The target is a phosphomannomutase from Synergistales, possibly a single domain of it.

Target sequence: MLSDIPVYYSTAETRVPCSEETKFEVIEKIKESALKDFDAITVDGVRILYPRGWGLVRASNTQPVLVARAEGKTQKDLEEYAADLKYRMMKAGVEDFDWEY

Starting nanobody, numbered sequentially along the chain: QVQLQESGGGLVQAGGSLRLSCAASGSIDSGYNMGWYRQAPGKQREFVAISMSYGIDYAGSVKGRFTISRDNAKNTVYLQMNSLEPEDTAVYYCNVLVNRRSYWGQGTQVTVSA

The two are predicted to dock like this:
């Protein structure tokens, strides 16, 4: 019996300004914040493992930006997880931004 | 759209207390995050506290002195600020994260004199 094909909702990949001097320190702060509340994969940036989705943020290797994306099983899950990731980014010093769809 | 109204700022002596309020109105669904940021002159806006559906977080500099609370029936968040210090002087901004967008209030001035 094949598993059900899940329906997922996601942001577009969103590029957020973050200086070359601070972008990796910002990622470390986000890792620390996320690991207090959730499991996370931290090999390349941080992928926060939410109950019904995930959020990803990483530093670009070539540009002064962070690259972020969120996914949720329902539209409401996506909205919660995108808001959670954004709060952790802003707490770490990232300026306010709007997600792309 | 979401409109935010802060209140409760003012002048207080060091060691004193203030309670800030922020009422949100407009198209707000349940499950949104409400929080507080502050900006002192010449500095970047910095995180103070947030109330989420699954928990509460504080900046290290205010933990133990400030308490965030929330009245979901009124869509209102409060910040109880105790043991105020001169370095707490700033404009305090309410922030709401709704549908992956941020909304900000106009700010309320808190001034802590020595």
């Amino acid at each position: 019996m094949l598993s059900d094909i899940p329906v997922y909702y996601s942001t577009a990949e969103t590029r957020v300004p973050c200086s070359e001097e601070t972008k990796f320190e910002v990622i470390e702060k986000i890792k620390e914040s996320a690991l207090k509340d959730f499991d996370a994969i931290t090999v390349d940036g941080v992928r926060i493992l939410y109950p019904r989705g995930w959020g990803l943020v990483r530093a670009s290797n070539t540009q002064p930006v962070l690259v972020a994306r969120a996914e949720g099983k329902t539209q409401k899950d996506l909205e919660e997880y995108a808001a959670d990731l954004k709060y952790r980014m802003m707490k770490a010093g990232v300026e306010d931004f709007d997600w792309e769809y | 759209q979401v409109q935010l109204q802060e209140s409760g700022g003012g002048l207080v002596q060091a060691g004193g207390s203030l309670r800030l309020s922020c009422a949100a109105s407009g198209s707000i669904d349940s499950g949104y995050n409400m929080g507080w940021y502050r900006q002192a002159p010449g500095k970047q806006r910095e995180f103070v506290a947030i109330s989420m559906s699954y928990g509460i977080d504080y900046a290290g500099s205010v933990k133990g002195r400030f308490t965030i609370s929330r009245d979901n029936a009124k869509n209102t968040v409060y910040l109880q600020m105790n043991s105020l210090e001169p370095e707490d002087t700033a404009v305090y901004y309410c922030n709401v994260l709704v549908n992956r967008r941020s909304y900000w209030g106009q700010g309320t001035q808190v001034t802590v004199s020595a």

All structures and effects on binding are computed, and should be read as plausible estimates rather than measurements.

Round 1 introduces Ser102Lys in CDR3, which is predicted to diminish binding sharply. Ser102 hydrogen-bonds to the target's Lys86 and Asp96, whereas the mutant cannot be placed reliably. Lysine may be too long for this site and repelled by Lys86. The starting design remains the reference.

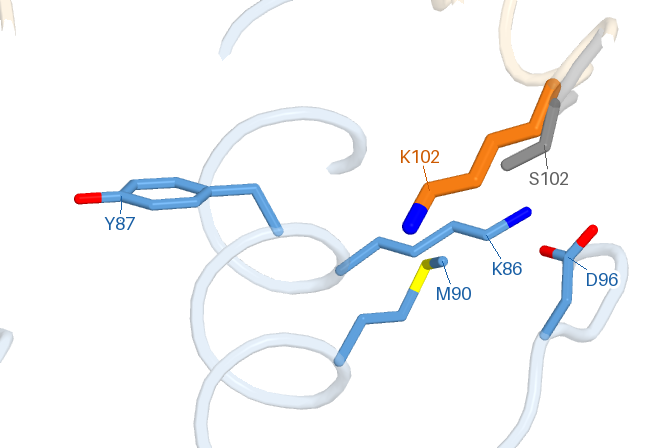
Ser102Lys overlaid on the earlier pose near target Lys86 and Asp96, with the old side chain gray, the new one orange and target residues blue. These views use one predicted model apiece and draw its polar contacts as dashes; the text follows the consensus of the predictions, so the two can differ.

Round 2 makes Val98His in CDR3 and yields a better predicted binder, which becomes the reference. Neither side chain contacts the target consistently, but the binder's Arg100 gains a salt bridge to target Glu79. The benefit may be indirect, arising from the loop's conformation.

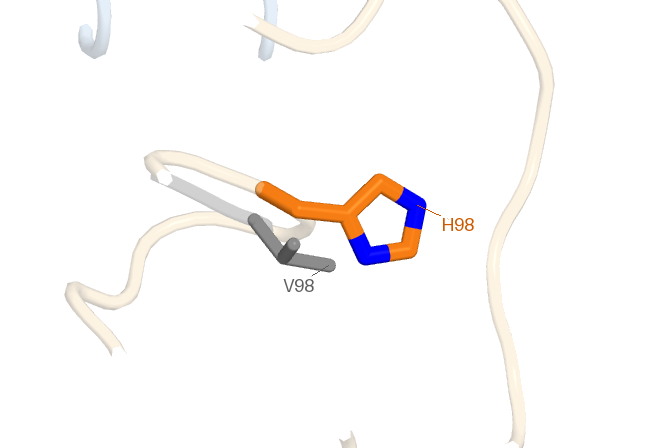
Val98His, with no target residue close enough to be shown.

In round 3, Met52Arg in CDR2 gives a much poorer predicted binder. Met52 rests against target Tyr87; with arginine, no dependable binding mode emerges. A bulky cation probably fits badly beside this ring and the neighboring Arg88.

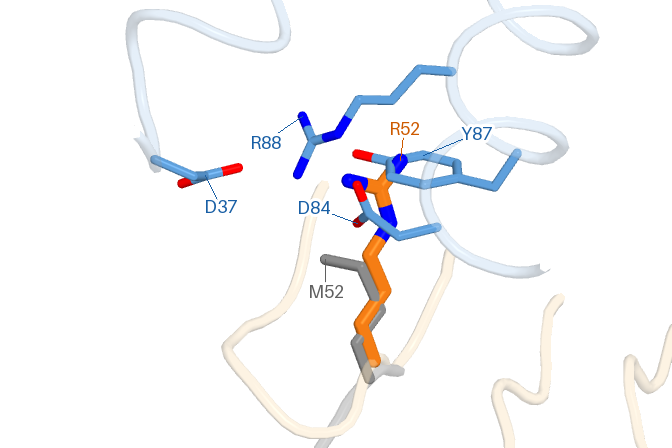
Met52Arg overlaid on the earlier pose near target Asp84, Tyr87 and Arg88.

Round 4 combines Met52Gly in CDR2 with Leu97Val in CDR3. The pair is predicted to boost binding and joins the reference. Gly52 gives up the contact with target Tyr87, and Val97 keeps target Ala83 but no longer reaches Lys86. The binder's Ser53 and Tyr54 now meet target Glu80, and Tyr54 switches its hydrogen bond from Asp84 to Glu80. Smaller side chains may let CDR2 settle differently, though neither mutation can be credited alone.

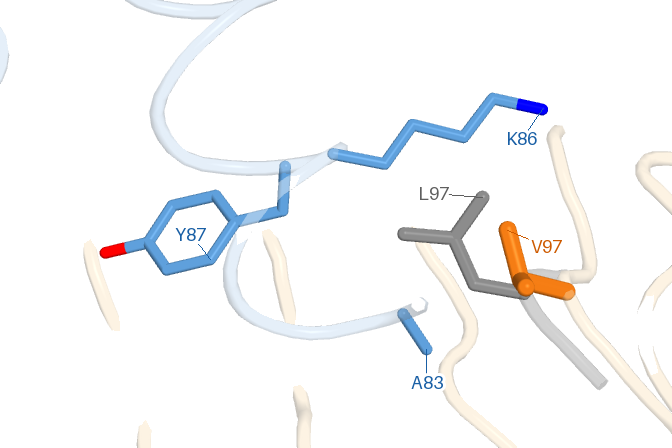
Leu97Val beside target Ala83, Lys86 and Tyr87.

Round 5 tests Gly52Arg, predicted to be severely damaging. Gly52 has no stable target contact, and arginine again leaves the complex without a credible arrangement. Since both methionine and glycine are accommodated, arginine's charge or larger end group is the likely obstacle.

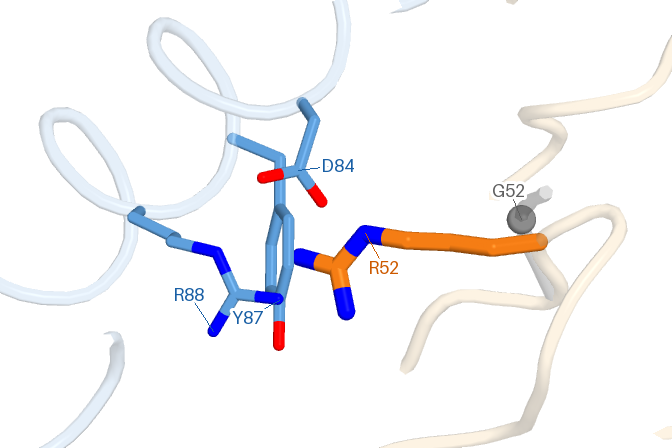
Gly52Arg overlaid on the earlier pose near target Asp84, Tyr87 and Arg88.

Round 6 pairs Tyr54Arg and Asp57Tyr in CDR2, and the result is a far poorer predicted binder. In the reference, Tyr54 lies against target Phe38, Glu80 and Asp84, while Asp57 hydrogen-bonds to target Tyr87 and forms a salt bridge with Lys91. The mutant's placement is uncertain. Losing either the aromatic packing or the charge pairing could be responsible.

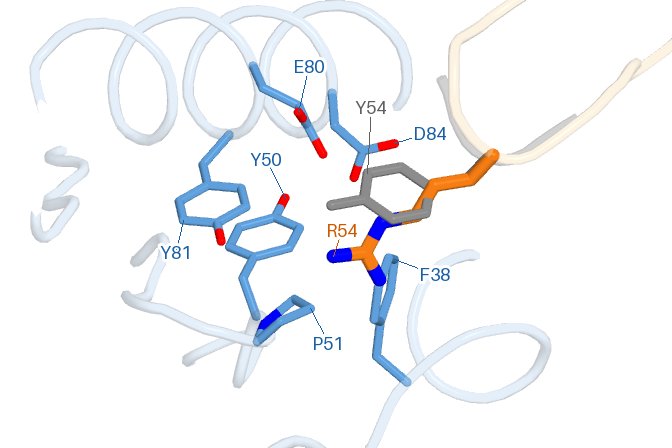
Tyr54Arg overlaid on the earlier pose near target Phe38, Glu80 and Asp84.

In round 7, Tyr54Pro is predicted to diminish binding. Proline still touches target Phe38 but loses Asp84 and Glu80, including the hydrogen bond. A new backbone hydrogen bond between the binder's Arg100 and target Glu79 apparently does not compensate. Tyrosine's reach and hydroxyl both seem useful here.

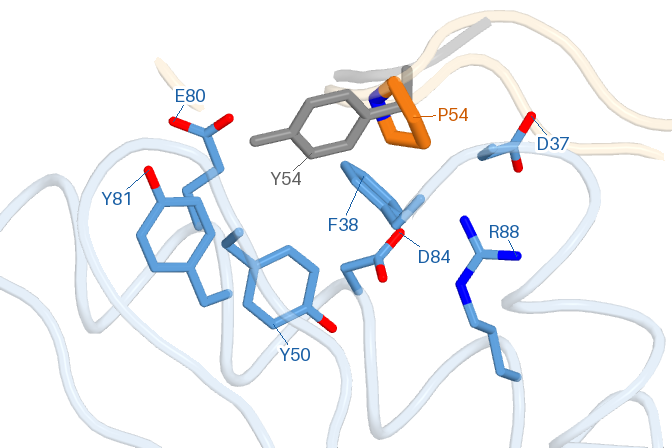
Tyr54Pro near target Phe38, Glu80 and Asp84.

Round 8 brings Gly31Ser in CDR1 and Ile50Tyr in CDR2, together predicted to be tolerated, without gain. Binder position 31 still has no steady partner, and the new tyrosine leans on target Tyr87 as isoleucine does. The binder's Tyr54 loses contact with target Asp84. Aliphatic and aromatic groups both seem acceptable against Tyr87, and the reference is kept.

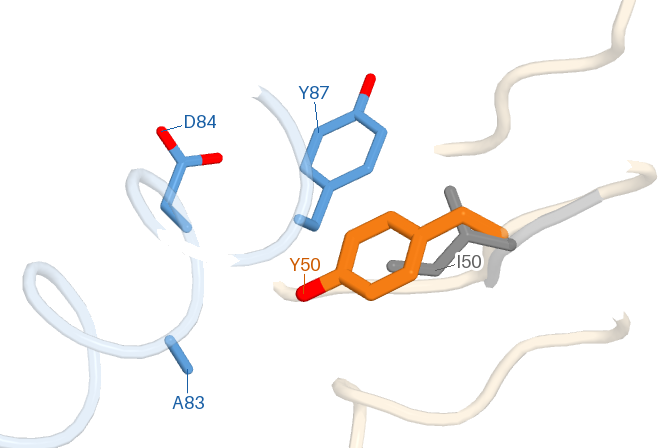
Ile50Tyr beside target Ala83, Asp84 and Tyr87.

Round 9 applies Gly31Lys in CDR1 and Ser53Asp in CDR2, which are predicted to diminish binding greatly. Gly31 has no regular contact, Ser53 touches target Glu80, and the mutant cannot be positioned with confidence. Repulsion between aspartate and Glu80 is plausible, although the lysine may contribute.

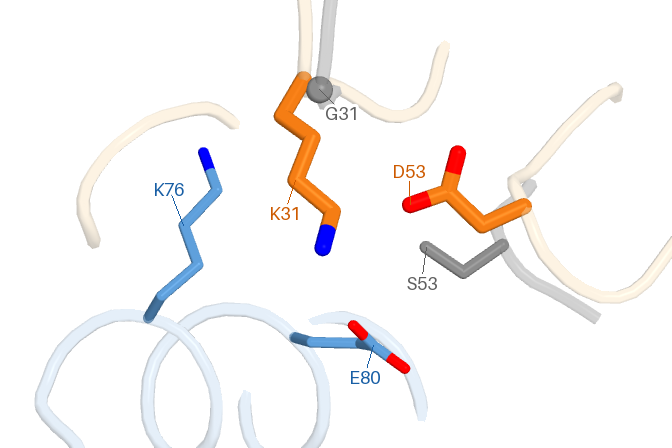
Ser53Asp and Gly31Lys overlaid on the earlier pose near target Lys76 and Glu80.

With Asn33Phe in CDR1, round 10 leaves predicted binding essentially unchanged, and the reference stands. Asparagine only grazes target Ala83 and Asp84, whereas phenylalanine sits against both, and the binder's Arg100 gains a hydrogen bond to target Gln75. However, binder Tyr54 loses target Asp84, and binder Ser102 loses its bond to target Lys86. Gains and losses may cancel.

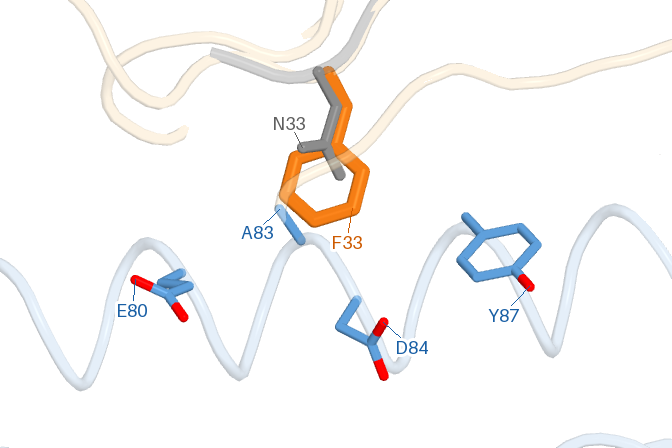
Asn33Phe near target Glu80, Ala83, Asp84 and Tyr87.

Round 11 couples Ser53Asp with Asn99Lys in CDR3, producing a much poorer predicted binder. In the reference, Ser53 contacts target Glu80 and Asn99 just brushes target Glu79; the mutant has no convincing placement. The aspartate shared with round 9 strengthens the suspicion of repulsion from Glu80, but it is never tested alone.

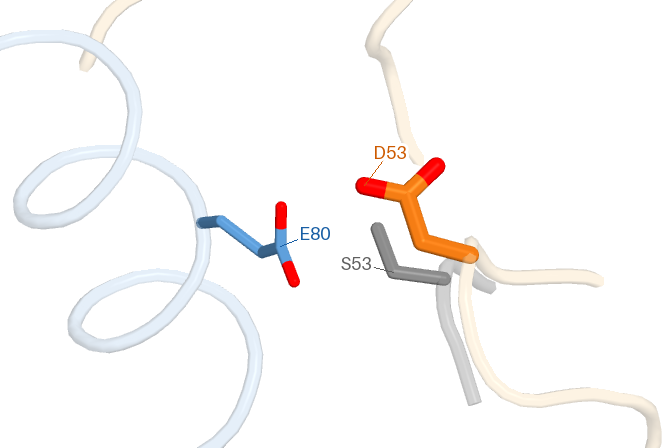
Ser53Asp overlaid on the earlier pose beside target Glu80.

In round 12, Ser102Val is predicted to be highly damaging. Valine cannot make serine's hydrogen bonds to target Lys86 and Asp96, and no reliable complex results. As lysine is also poorly accommodated, the position appears to need a side chain that is both small and polar.

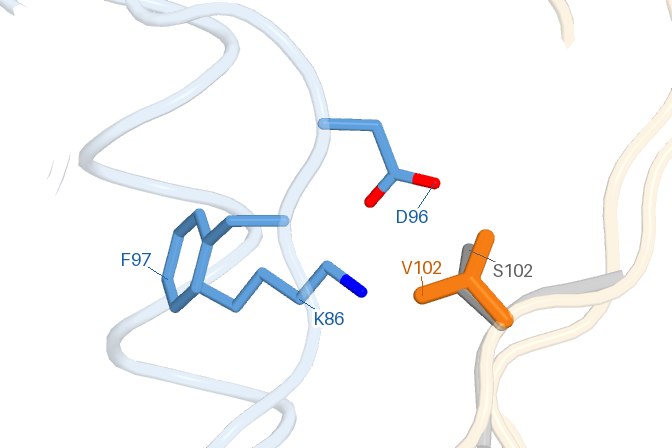
Ser102Val overlaid on the earlier pose near target Lys86, Asp96 and Phe97.

Round 13 combines Gly31Arg and Ser53Leu, predicted to be roughly neutral, so neither is retained. Arg31 reaches target Glu80 and forms a salt bridge, while Leu53 keeps serine's contact with that residue. The binder's Tyr54 trades packing on target Glu80 for Tyr81, and binder Ser102 loses its bond to target Lys86. These shifts may offset the new salt bridge.

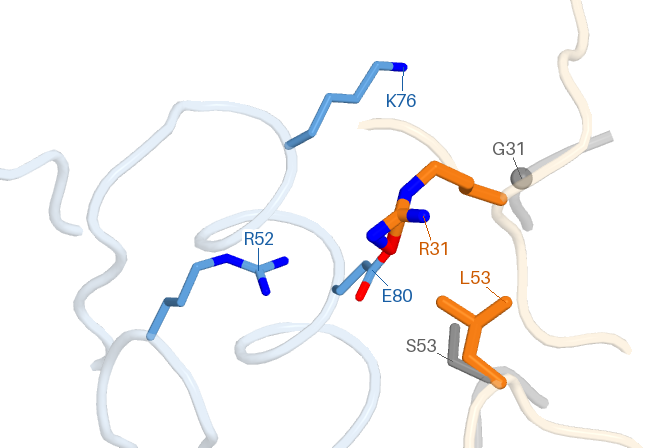
Gly31Arg and Ser53Leu near target Arg52, Lys76 and Glu80.

Round 14 pairs Gly31Arg with Ile50Lys and is predicted to diminish binding drastically. The mutant replaces the isoleucine lying on target Tyr87 and yields no trustworthy arrangement. Because Arg31 is accommodated in round 13, the likelier cause is lysine placing a charge in a hydrophobic contact.

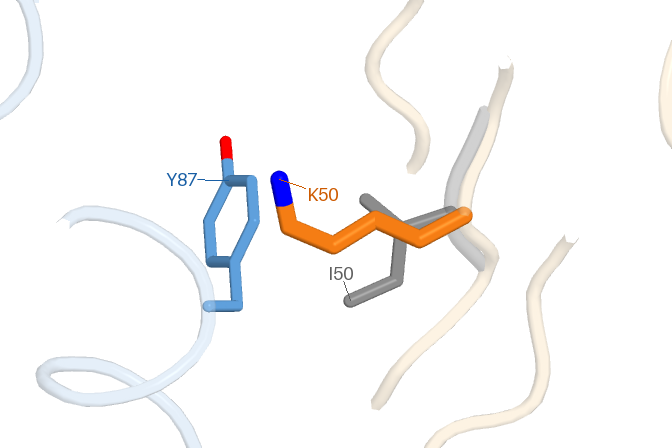
Ile50Lys overlaid on the earlier pose beside target Tyr87.

In round 15, Ser53Asn in CDR2 and Arg100His in CDR3 give an equivalent predicted binder, leaving the reference in place. Asn53 still touches target Glu80. His100 keeps arginine's contacts with target Glu79 and Tyr101, adds Leu78 and hydrogen-bonds to Tyr101, while binder Ser102 loses its bond to target Lys86. Arginine thus seems dispensable here.

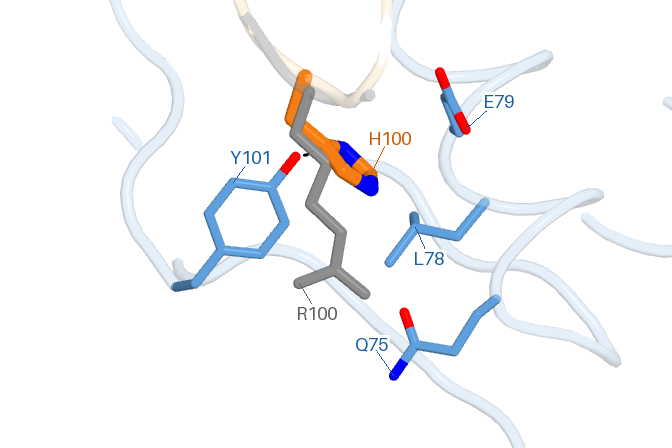
Arg100His near target Leu78, Glu79 and Tyr101.

Round 16 introduces Arg100Leu, which is predicted to be advantageous and is carried forward. Leucine preserves the contacts with target Glu79 and Tyr101 and adds Leu78 and Trp99. This largely hydrophobic patch probably suits a compact nonpolar group better than arginine or the more polar histidine.

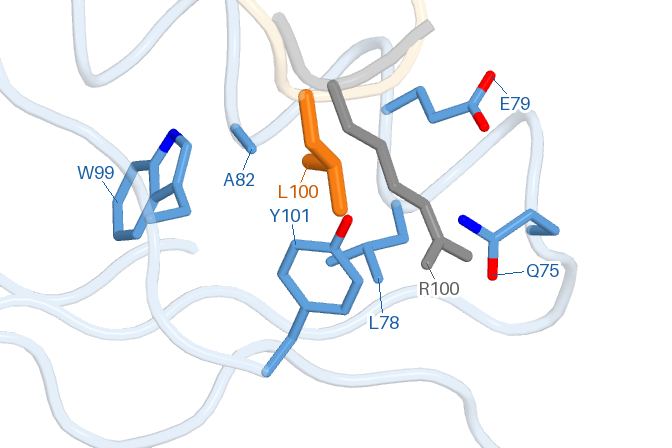
Arg100Leu among target Leu78, Glu79, Trp99 and Tyr101.

The best design carries Met52Gly, Leu97Val, Val98His and Arg100Leu. It is a far better predicted binder than the starting nanobody, and its interface is modelled with confidence.

Final sequence: QVQLQESGGGLVQAGGSLRLSCAASGSIDSGYNMGWYRQAPGKQREFVAISGSYGIDYAGSVKGRFTISRDNAKNTVYLQMNSLEPEDTAVYYCNVVHNLRSYWGQGTQVTVSA

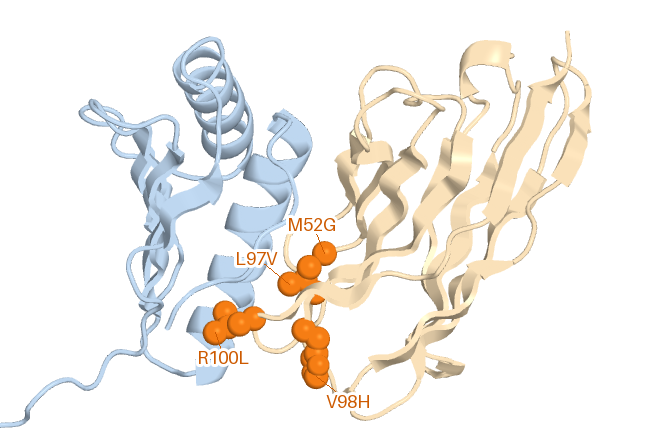
The final complex, with the target pale blue, the binder pale orange and side chains that differ from the start as orange spheres.

The predictions favor a binder that covers the target's helical surface from Leu78 to Lys91 and the adjoining loops. Nonpolar contacts come from leucine at binder position 100, against target Leu78, Trp99 and Tyr101, and an uncharged hydrophobic residue at 50, against target Tyr87. The binder's framework, unvaried here, adds Phe47 on target Tyr87 and Lys91, and Tyr37 and Trp104 on target Met90. Polar anchoring favors binder Tyr54, spanning target Phe38 and Glu80; binder Asp57, paired with target Tyr87 and Lys91; and binder Ser102, bonded with Trp104 to target Asp96. Small residues at binder positions 52 and 97 are favored as a pair, as is histidine at 98.

The predictions argue against arginine at binder position 52, proline at 54, and lysine or valine at 102. Aspartate at 53 and lysine at 50 are also suspect, though seen only in combinations, and added contacts from CDR1 bring no net predicted benefit.